The target is bacterial desulfoferrodoxin: MTERDQIYKCSICGNIVEVKHAGAGELACCGKSMIVLNANTEDAAIEKHVPQIESTEDGIVVRVGKVDHPMDNDHYIEWITLVAGNEVKTVYLTPNEEPVATFAVTAEEITVYAYCNLHGLWKSNM

The starting nanobody, numbered sequentially along its chain, is: QGQLVESGGGLVQPGGSLRLSCADAGDYFSLRIMAWYRQAPGKERELVARINNNGAIHYADFVKGRFTISRDNAKSTLYLQMNSLKPEDTAMYYCARYDYGGGGAGLTIYWGQGTRVTVSA

Predicted complex (target, then binder):
Amino acid sequence: MTERDQIYKCSICGNIVEVKHAGAGELACCGKSMIVLNANTEDAAIEKHVPQIESTEDGIVVRVGKVDHPMDNDHYIEWITLVAGNEVKTVYLTPNEEPVATFAVTAEEITVYAYCNLHGLWKSNM
Amino acid sequence: QGQLVESGGGLVQPGGSLRLSCADAGDYFSLRIMAWYRQAPGKERELVARINNNGAIHYADFVKGRFTISRDNAKSTLYLQMNSLKPEDTAMYYCARYDYGGGGAGLTIYWGQGTRVTVSA
Repeated sequence: MTERDQIYKCSICGNIVEVKHAGAGELACCGKSMIVLNANTEDAAIEKHVPQIESTEDGIVVRVGKVDHPMDNDHYIEWITLVAGNEVKTVYLTPNEEPVATFAVTAEEITVYAYCNLHGLWKSNM
Repeated sequence: QGQLVESGGGLVQPGGSLRLSCADAGDYFSLRIMAWYRQAPGKERELVARINNNGAIHYADFVKGRFTISRDNAKSTLYLQMNSLKPEDTAMYYCARYDYGGGGAGLTIYWGQGTRVTVSA
């Protein structure tokens, strides 16, 4: 059984899907059940992944992480997502860009997510 | 979840070459991120080279220019061509297959048994 807005990943090929409509069935890929992603919230390694949120006059700037995460072809932050009330906004990043996204937002309660292609999904709140 | 079997290690003189092979008995080899790691006595296991399923390659700084990672998807086999070998390359070399089972569905590593490389005069 799925829930809307859950993110699932294939343990074999790495396909990632987001649930838009909840169903009673089980998501499968490559002959196996997909894994629901639960975002990490605390850095435990030299690389820092927990998104850092800085307020601006008209929104926020999100930088990943306390020290900029690598943005190499085989190891980078693929996206940063803002969740604020009813708003969900995603900025996709590519190698050799800075691990940074800017969002225009007025809500006071904000959750941000960052996804690393090697180290998974991370989040922080403001 | 198939077994990883390394081969091709041995004793070689400085400046010599070796080609390591890793046969993956598991399914879906072409979709996997694969890597070589090494562990010298008394040291932590360290990345040597990684090849993503999309062909992107990363080499550790200490081996850049001397080693070449490659894969043959038809044979489900990973290779490491090691040239210009130095005594400091002496280590157990491990084949690694990445799985998406870590926290936040990050990567974890499935290890082979290793093959020994000794570089000495």

All structures here are computer models, and every effect on binding is predicted from them rather than measured.

The first step, H58R/A105G, gives a better predicted binder, which becomes the parent for further replacements. In CDR2, H58 rests against target D74, whereas the longer, positively charged arginine forms salt bridges with both target D72 and D74. In CDR3, glycine at 105 gives up alanine's packing on target K9 and L37 but keeps its backbone hydrogen bond to K9. Elsewhere, binder N52 and Y100 gain hydrogen bonds to the target backbone at D74 and S11, respectively, while binder G104 loses one to target N40. Charge pairing is a plausible source of the gain, but neither replacement is tested alone.

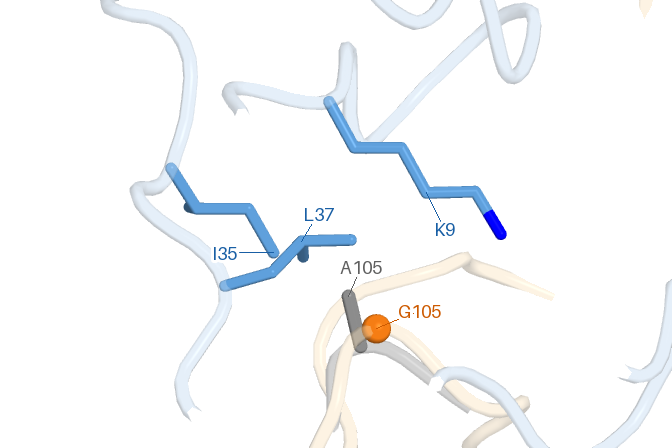
A105G beside target K9, I35 and L37, with the old side chain in gray, the new one in orange and target residues in blue. These views use one predicted model apiece and draw its polar contacts as dashes; a bond that most other predictions lack is treated as absent in the text.

Next comes R32N/Y100V, which the calculation strongly disfavors. In the parent, R32 lies against target I12, and Y100 covers target K9, S11, C13 and G14 while pairing its backbone with that of S11. Both new side chains are shorter, and valine probably cannot span the surface that an aromatic ring does. The variant has no reliable modelled placement, so this is an inference from the old contacts.

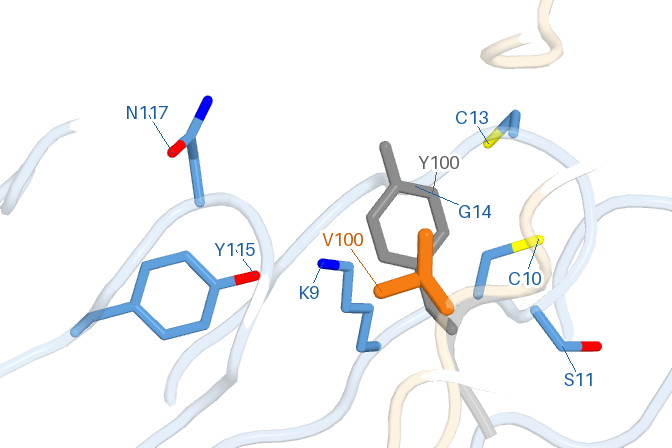
Y100V with target K9, S11, C13 and G14.

Y28F/G103K leaves predicted binding about the same, and the parent is kept. Phenylalanine at 28 preserves the ring's packing on target I12 and C30 but, lacking a hydroxyl, loses the hydrogen bond to the C30 backbone. Lysine at 103 trades a backbone hydrogen bond to target N40 for packing against that residue. Either these bonds contribute little or the changes offset each other.

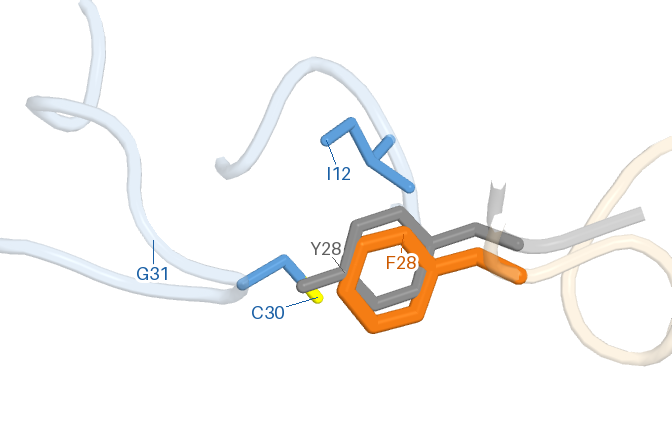
Y28F next to target I12, C30 and G31.

The pair Y28N/G106L is far inferior by the score, and its position on the target is uncertain. Asparagine removes the ring that phenylalanine retained, leaving a small polar group to meet target I12 and C30. Binder G106 only grazes target L118, H119 and G120, and leucine there may crowd them or restrict the loop's shape. Either change could account for the loss.

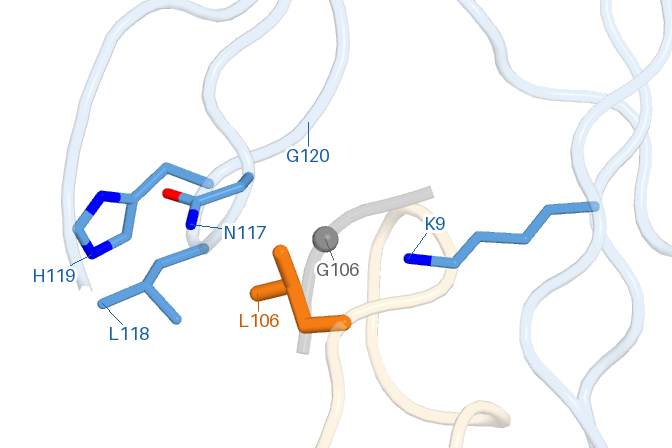
G106L near target L118, H119 and G120.

R50L/A56H/Y100H/G106S is predicted to impair binding severely, with no dependable model of the complex. Leucine cannot make the salt bridge that binder R50 forms with target D74, and histidine adds bulk where binder A56 meets the same aspartate. In CDR3, the ring at 100 becomes smaller and another glycine gains a side chain. The damage cannot be assigned among so many changes.

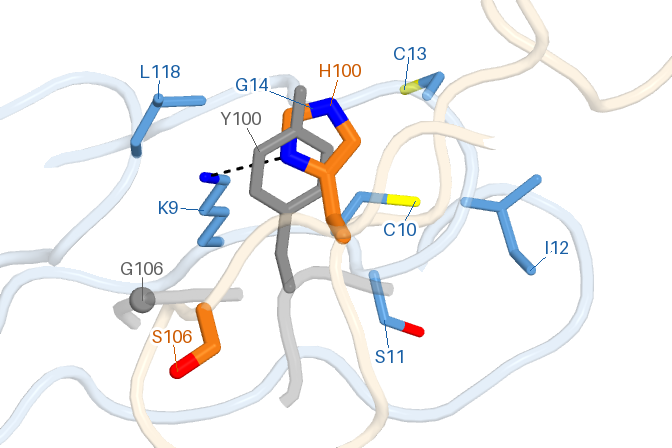
Y100H/G106S with target residues K9 through G14 and L118.

On its own, D99R is computed to be highly unfavorable. Binder D99 makes only marginal contact with target S11, and the variant cannot be placed with confidence, so contacts do not explain the result. A long, positive side chain might disturb CDR3 or be repelled by target lysines.

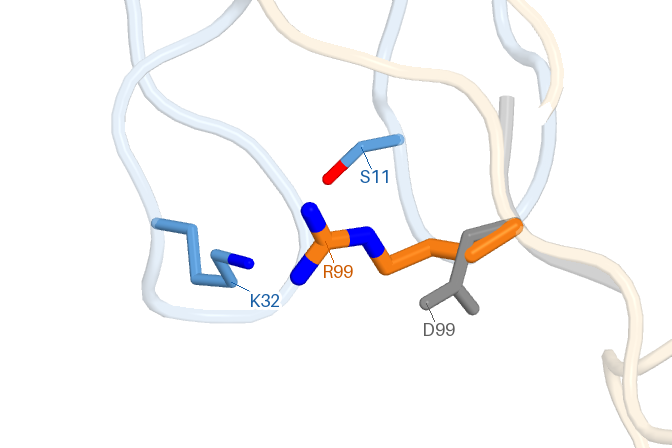
D99R overlaid on the parent's pose, with target S11 and K32.

The step R32L/G104N/G106I/L107V yields a much poorer predicted binder that lacks a trustworthy pose. In the parent, G104 and L107 form backbone-to-backbone hydrogen bonds with target L121 and L118, respectively. Such bonds depend on loop geometry, which could change when flexible glycines are replaced and branched side chains are set close to the backbone. Altering binder R32, which packs against target I12, may also contribute.

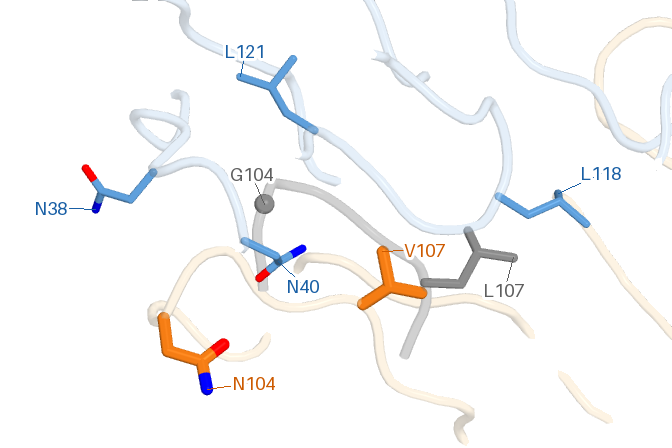
G104N/L107V overlaid on the parent's pose, with target N38, N40, L118 and L121.

A56F is neutral by the score and is not carried forward. Alanine sits against target D74, while phenylalanine finds no lasting contact with the target. The ring seems to be tolerated, but this acidic patch apparently offers it little.

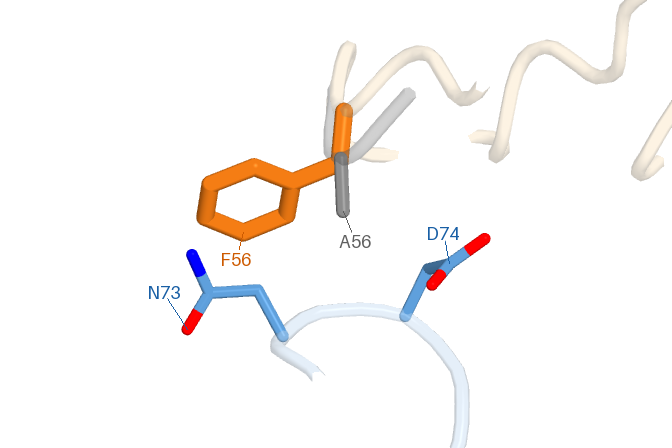
A56F beside target N73 and D74.

With L107W, the calculation shows no clear preference, so leucine stays. Tryptophan keeps both the backbone hydrogen bond and the packing with target L118, and it also reaches target H119. There appears to be room for a large hydrophobic group here, although the added contact brings no evident predicted gain.

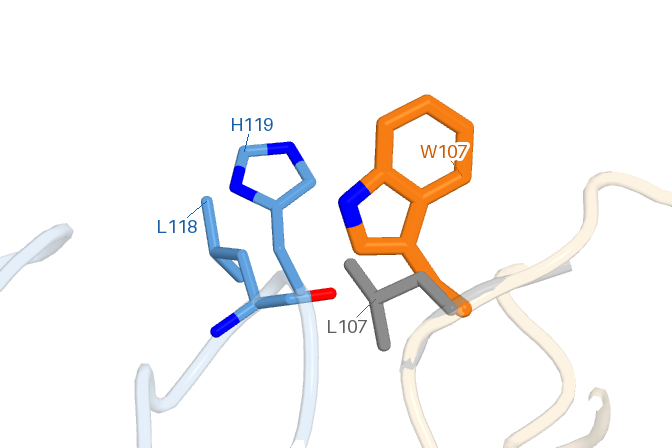
L107W with target L118 and H119.

I33V/N52H/Y100V/G105R is heavily disfavored by the calculation, and no convincing pose emerges. It again removes the Y100 ring, and it replaces the asparagine that hydrogen-bonds to the backbone of target D74. Arginine at 105 would also bring bulk and positive charge toward target K9, itself positive. Binder I33 only brushes target L118, which makes it a less obvious suspect.

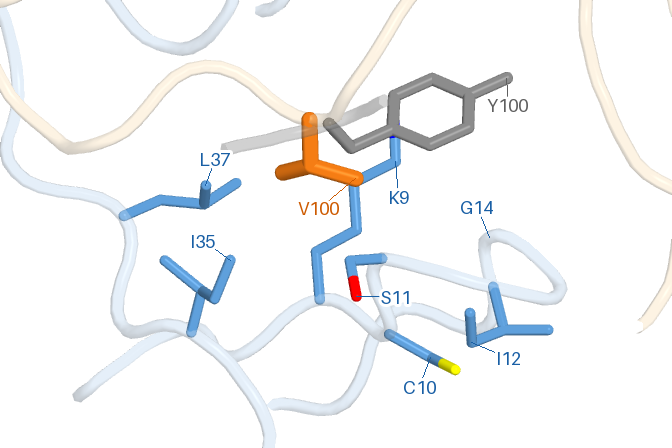
Y100V among target K9, S11, I12 and G14.

The single replacement L31V is predicted to improve binding and joins the parent. Leucine and valine at this CDR1 position both pack against target C13, so the contacts alone do not explain the gain. The shorter side chain may fit more easily while remaining hydrophobic.

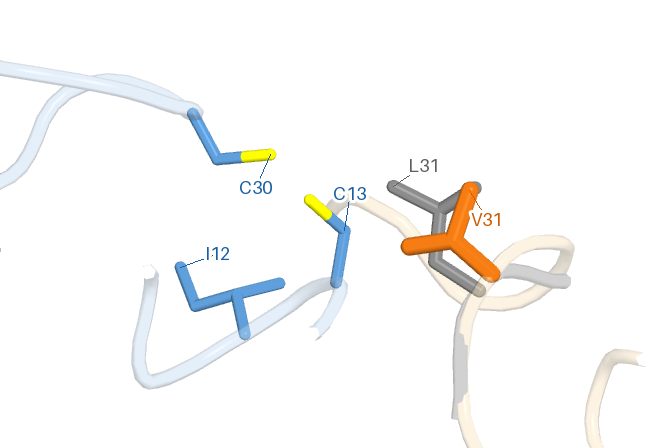
L31V beside target I12, C13 and C30.

Against this new parent, I33D/G102Y is much inferior by the score and cannot be positioned reliably. Neither original residue does much at the interface: I33 skims target L118, and G102 has no stable partner. The new charge at 33 or the loss of a small, flexible residue at 102 could be responsible, but the contacts do not say which.

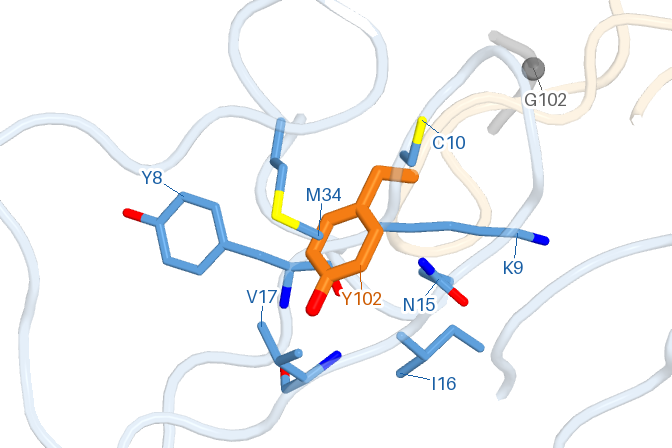
G102Y overlaid on the parent's pose, with target Y8, K9, N15 and V17.

N53L/Y100T makes a far poorer predicted binder, with an unresolved pose. Binder N53 has only a glancing contact with target C13, whereas Y100 now spreads over target K9, S11, I12, C13 and G14. Threonine, like valine, is probably too small to stand in for the ring, though the loss of the polar group at 53 may matter too.

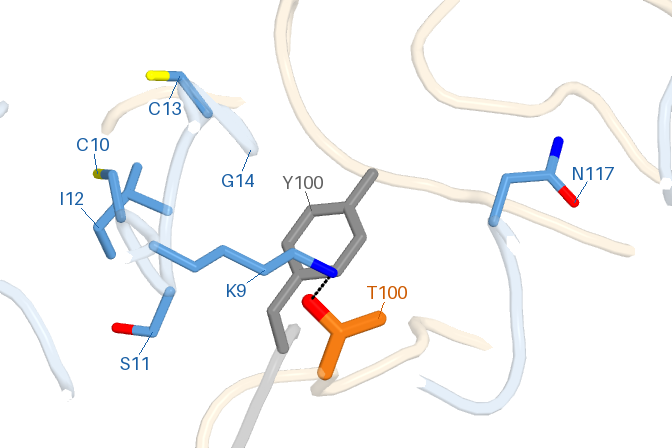
Y100T with target residues K9 through G14 and N117.

R32V/I33L/N53V/G103S is computed to be very unfavorable. The parent's residues at 32, 33 and 53 lightly touch target I12, L118 and C13, respectively, and the G103 backbone hydrogen-bonds to target N40. Lysine was tolerated at 103 alongside Y28F, so a strict need for glycine there is unlikely. Without a credible model of the variant complex, the cause remains open.

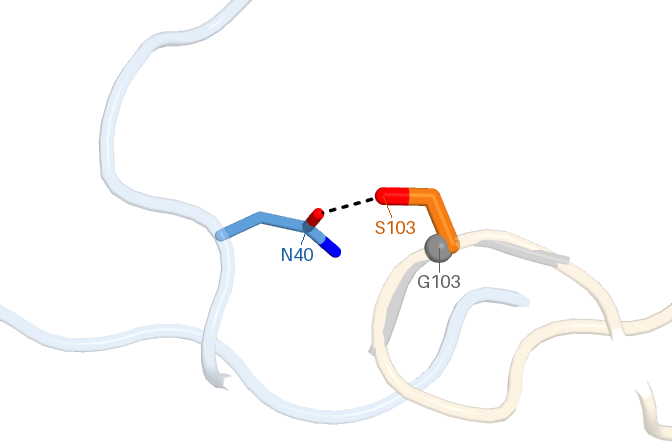
G103S next to target N40.

The calculation favors I33D/N52L/D99E/L107F, and all four replacements pass into the parent. Leucine at 52 exchanges a hydrogen bond to the backbone of target D74 for packing on that residue. Phenylalanine at 107 keeps the backbone bond and hydrophobic contact with target L118. Binder E99 stays acidic and still just grazes target S11, while D33 has no persistent target contact. Elsewhere, binder N53 gains a hydrogen bond to the backbone of target C13, and Y100 loses its packing on target I12 and C13. No one replacement can take the credit. The acceptance of I33D here does suggest that G102Y was the problem in the earlier pair, although the surrounding residues differ.

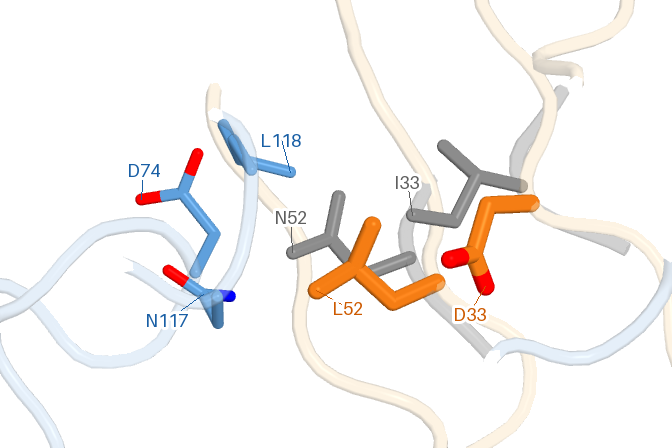
N52L/I33D with target D74, N117 and L118.

V31L, which restores the starting residue, is predicted to impair binding sharply. Leucine still meets target C13, but the nanobody shifts, and binder G103, G105 and F107 lose their backbone hydrogen bonds to target N40, K9 and L118, respectively. Valine is thus preferred in both backgrounds tested. A little extra bulk in CDR1 seems able to pull CDR3 out of alignment.

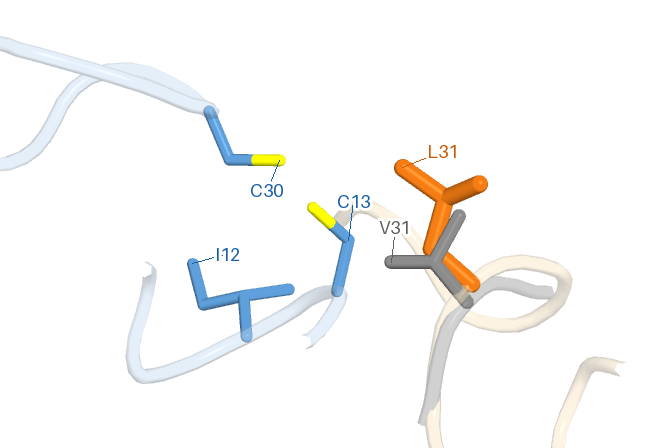
V31L beside target I12, C13 and C30.

Y98E is strongly disfavored by the calculation and leaves the pose in doubt. Binder Y98 makes only faint contact with target S11, I12 and L118, too little to explain so large a loss. Its ring may support the shape of CDR3, or a carboxylate may be costly near these largely nonpolar neighbors.

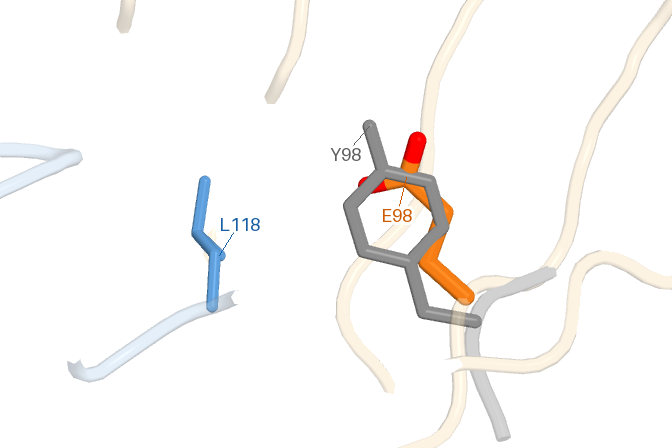
Y98E overlaid on the parent's pose, with target L118.

V31Y/N53Y/Y100H/G105E is far inferior by the score, so the parent stands. Tyrosine adds bulk at 31, where even leucine is disfavored, and at 53 it displaces the asparagine that bonds to the backbone of target C13. Histidine shrinks the ring lying on target K9 and S11, while glutamate replaces the glycine whose backbone bonds to K9. With no secure placement for the variant, any of these could be at fault.

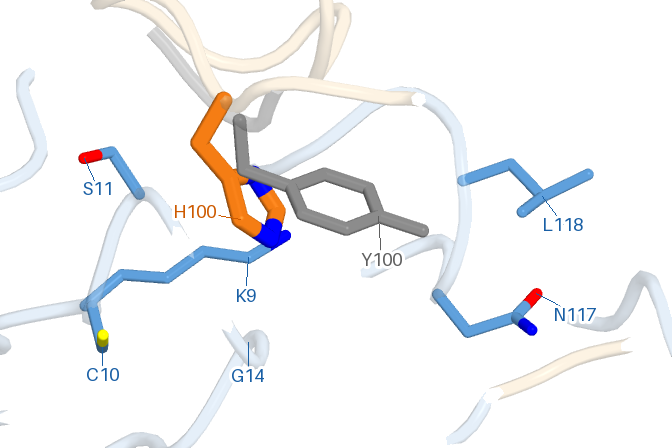
Y100H overlaid on the parent's pose, with target K9, S11 and G14.

The best design overall carries L31V/I33D/N52L/H58R/D99E/A105G/L107F. It is a far better predicted binder than the starting nanobody, and its interface is modelled with confidence.

Its sequence is: QGQLVESGGGLVQPGGSLRLSCADAGDYFSVRDMAWYRQAPGKERELVARILNNGAIRYADFVKGRFTISRDNAKSTLYLQMNSLKPEDTAMYYCARYEYGGGGGGFTIYWGQGTRVTVSA

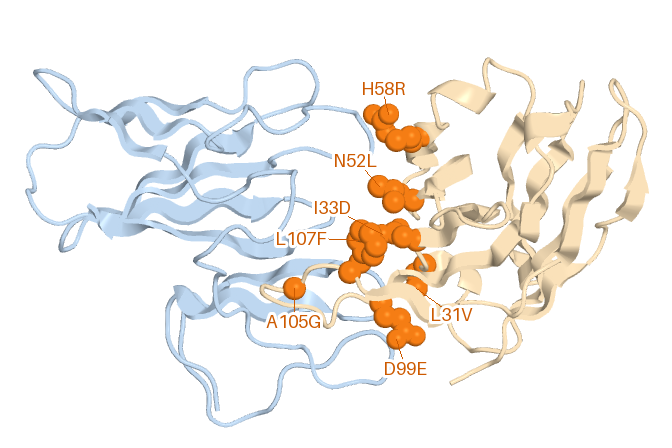
The final complex, with the target in pale blue, the binder in pale orange and side chains that differ from the start as orange spheres.

Against this target, the predictions favor positive charge in CDR2, with binder R50 and R58 pairing with target D74 and R58 also reaching D72. Beside them, binder L52 and A56 pack on D74, and N53 supplies a hydrogen bond to the backbone of target C13. In CDR1, they favor a compact valine at 31 against C13, the clearest single-residue gain. An aromatic ring at 28 appears to suit target I12 and C30, with binder R32 also resting on I12.

In CDR3, the favored design has tyrosine at 100 over target K9 and S11, and a sizeable hydrophobic residue at 107 against target L118, where leucine, phenylalanine and tryptophan are all accommodated. Between them lies a glycine-rich stretch whose backbone bonds to target N40, L121 and K9.

The calculation argues directly against leucine at 31, glutamate at 98 and arginine at 99, even though the parent's residues at 98 and 99 hardly meet the target. It also counsels against replacing Y100 or enlarging the glycines at 102 and 104 to 106, though that evidence comes only from combined replacements.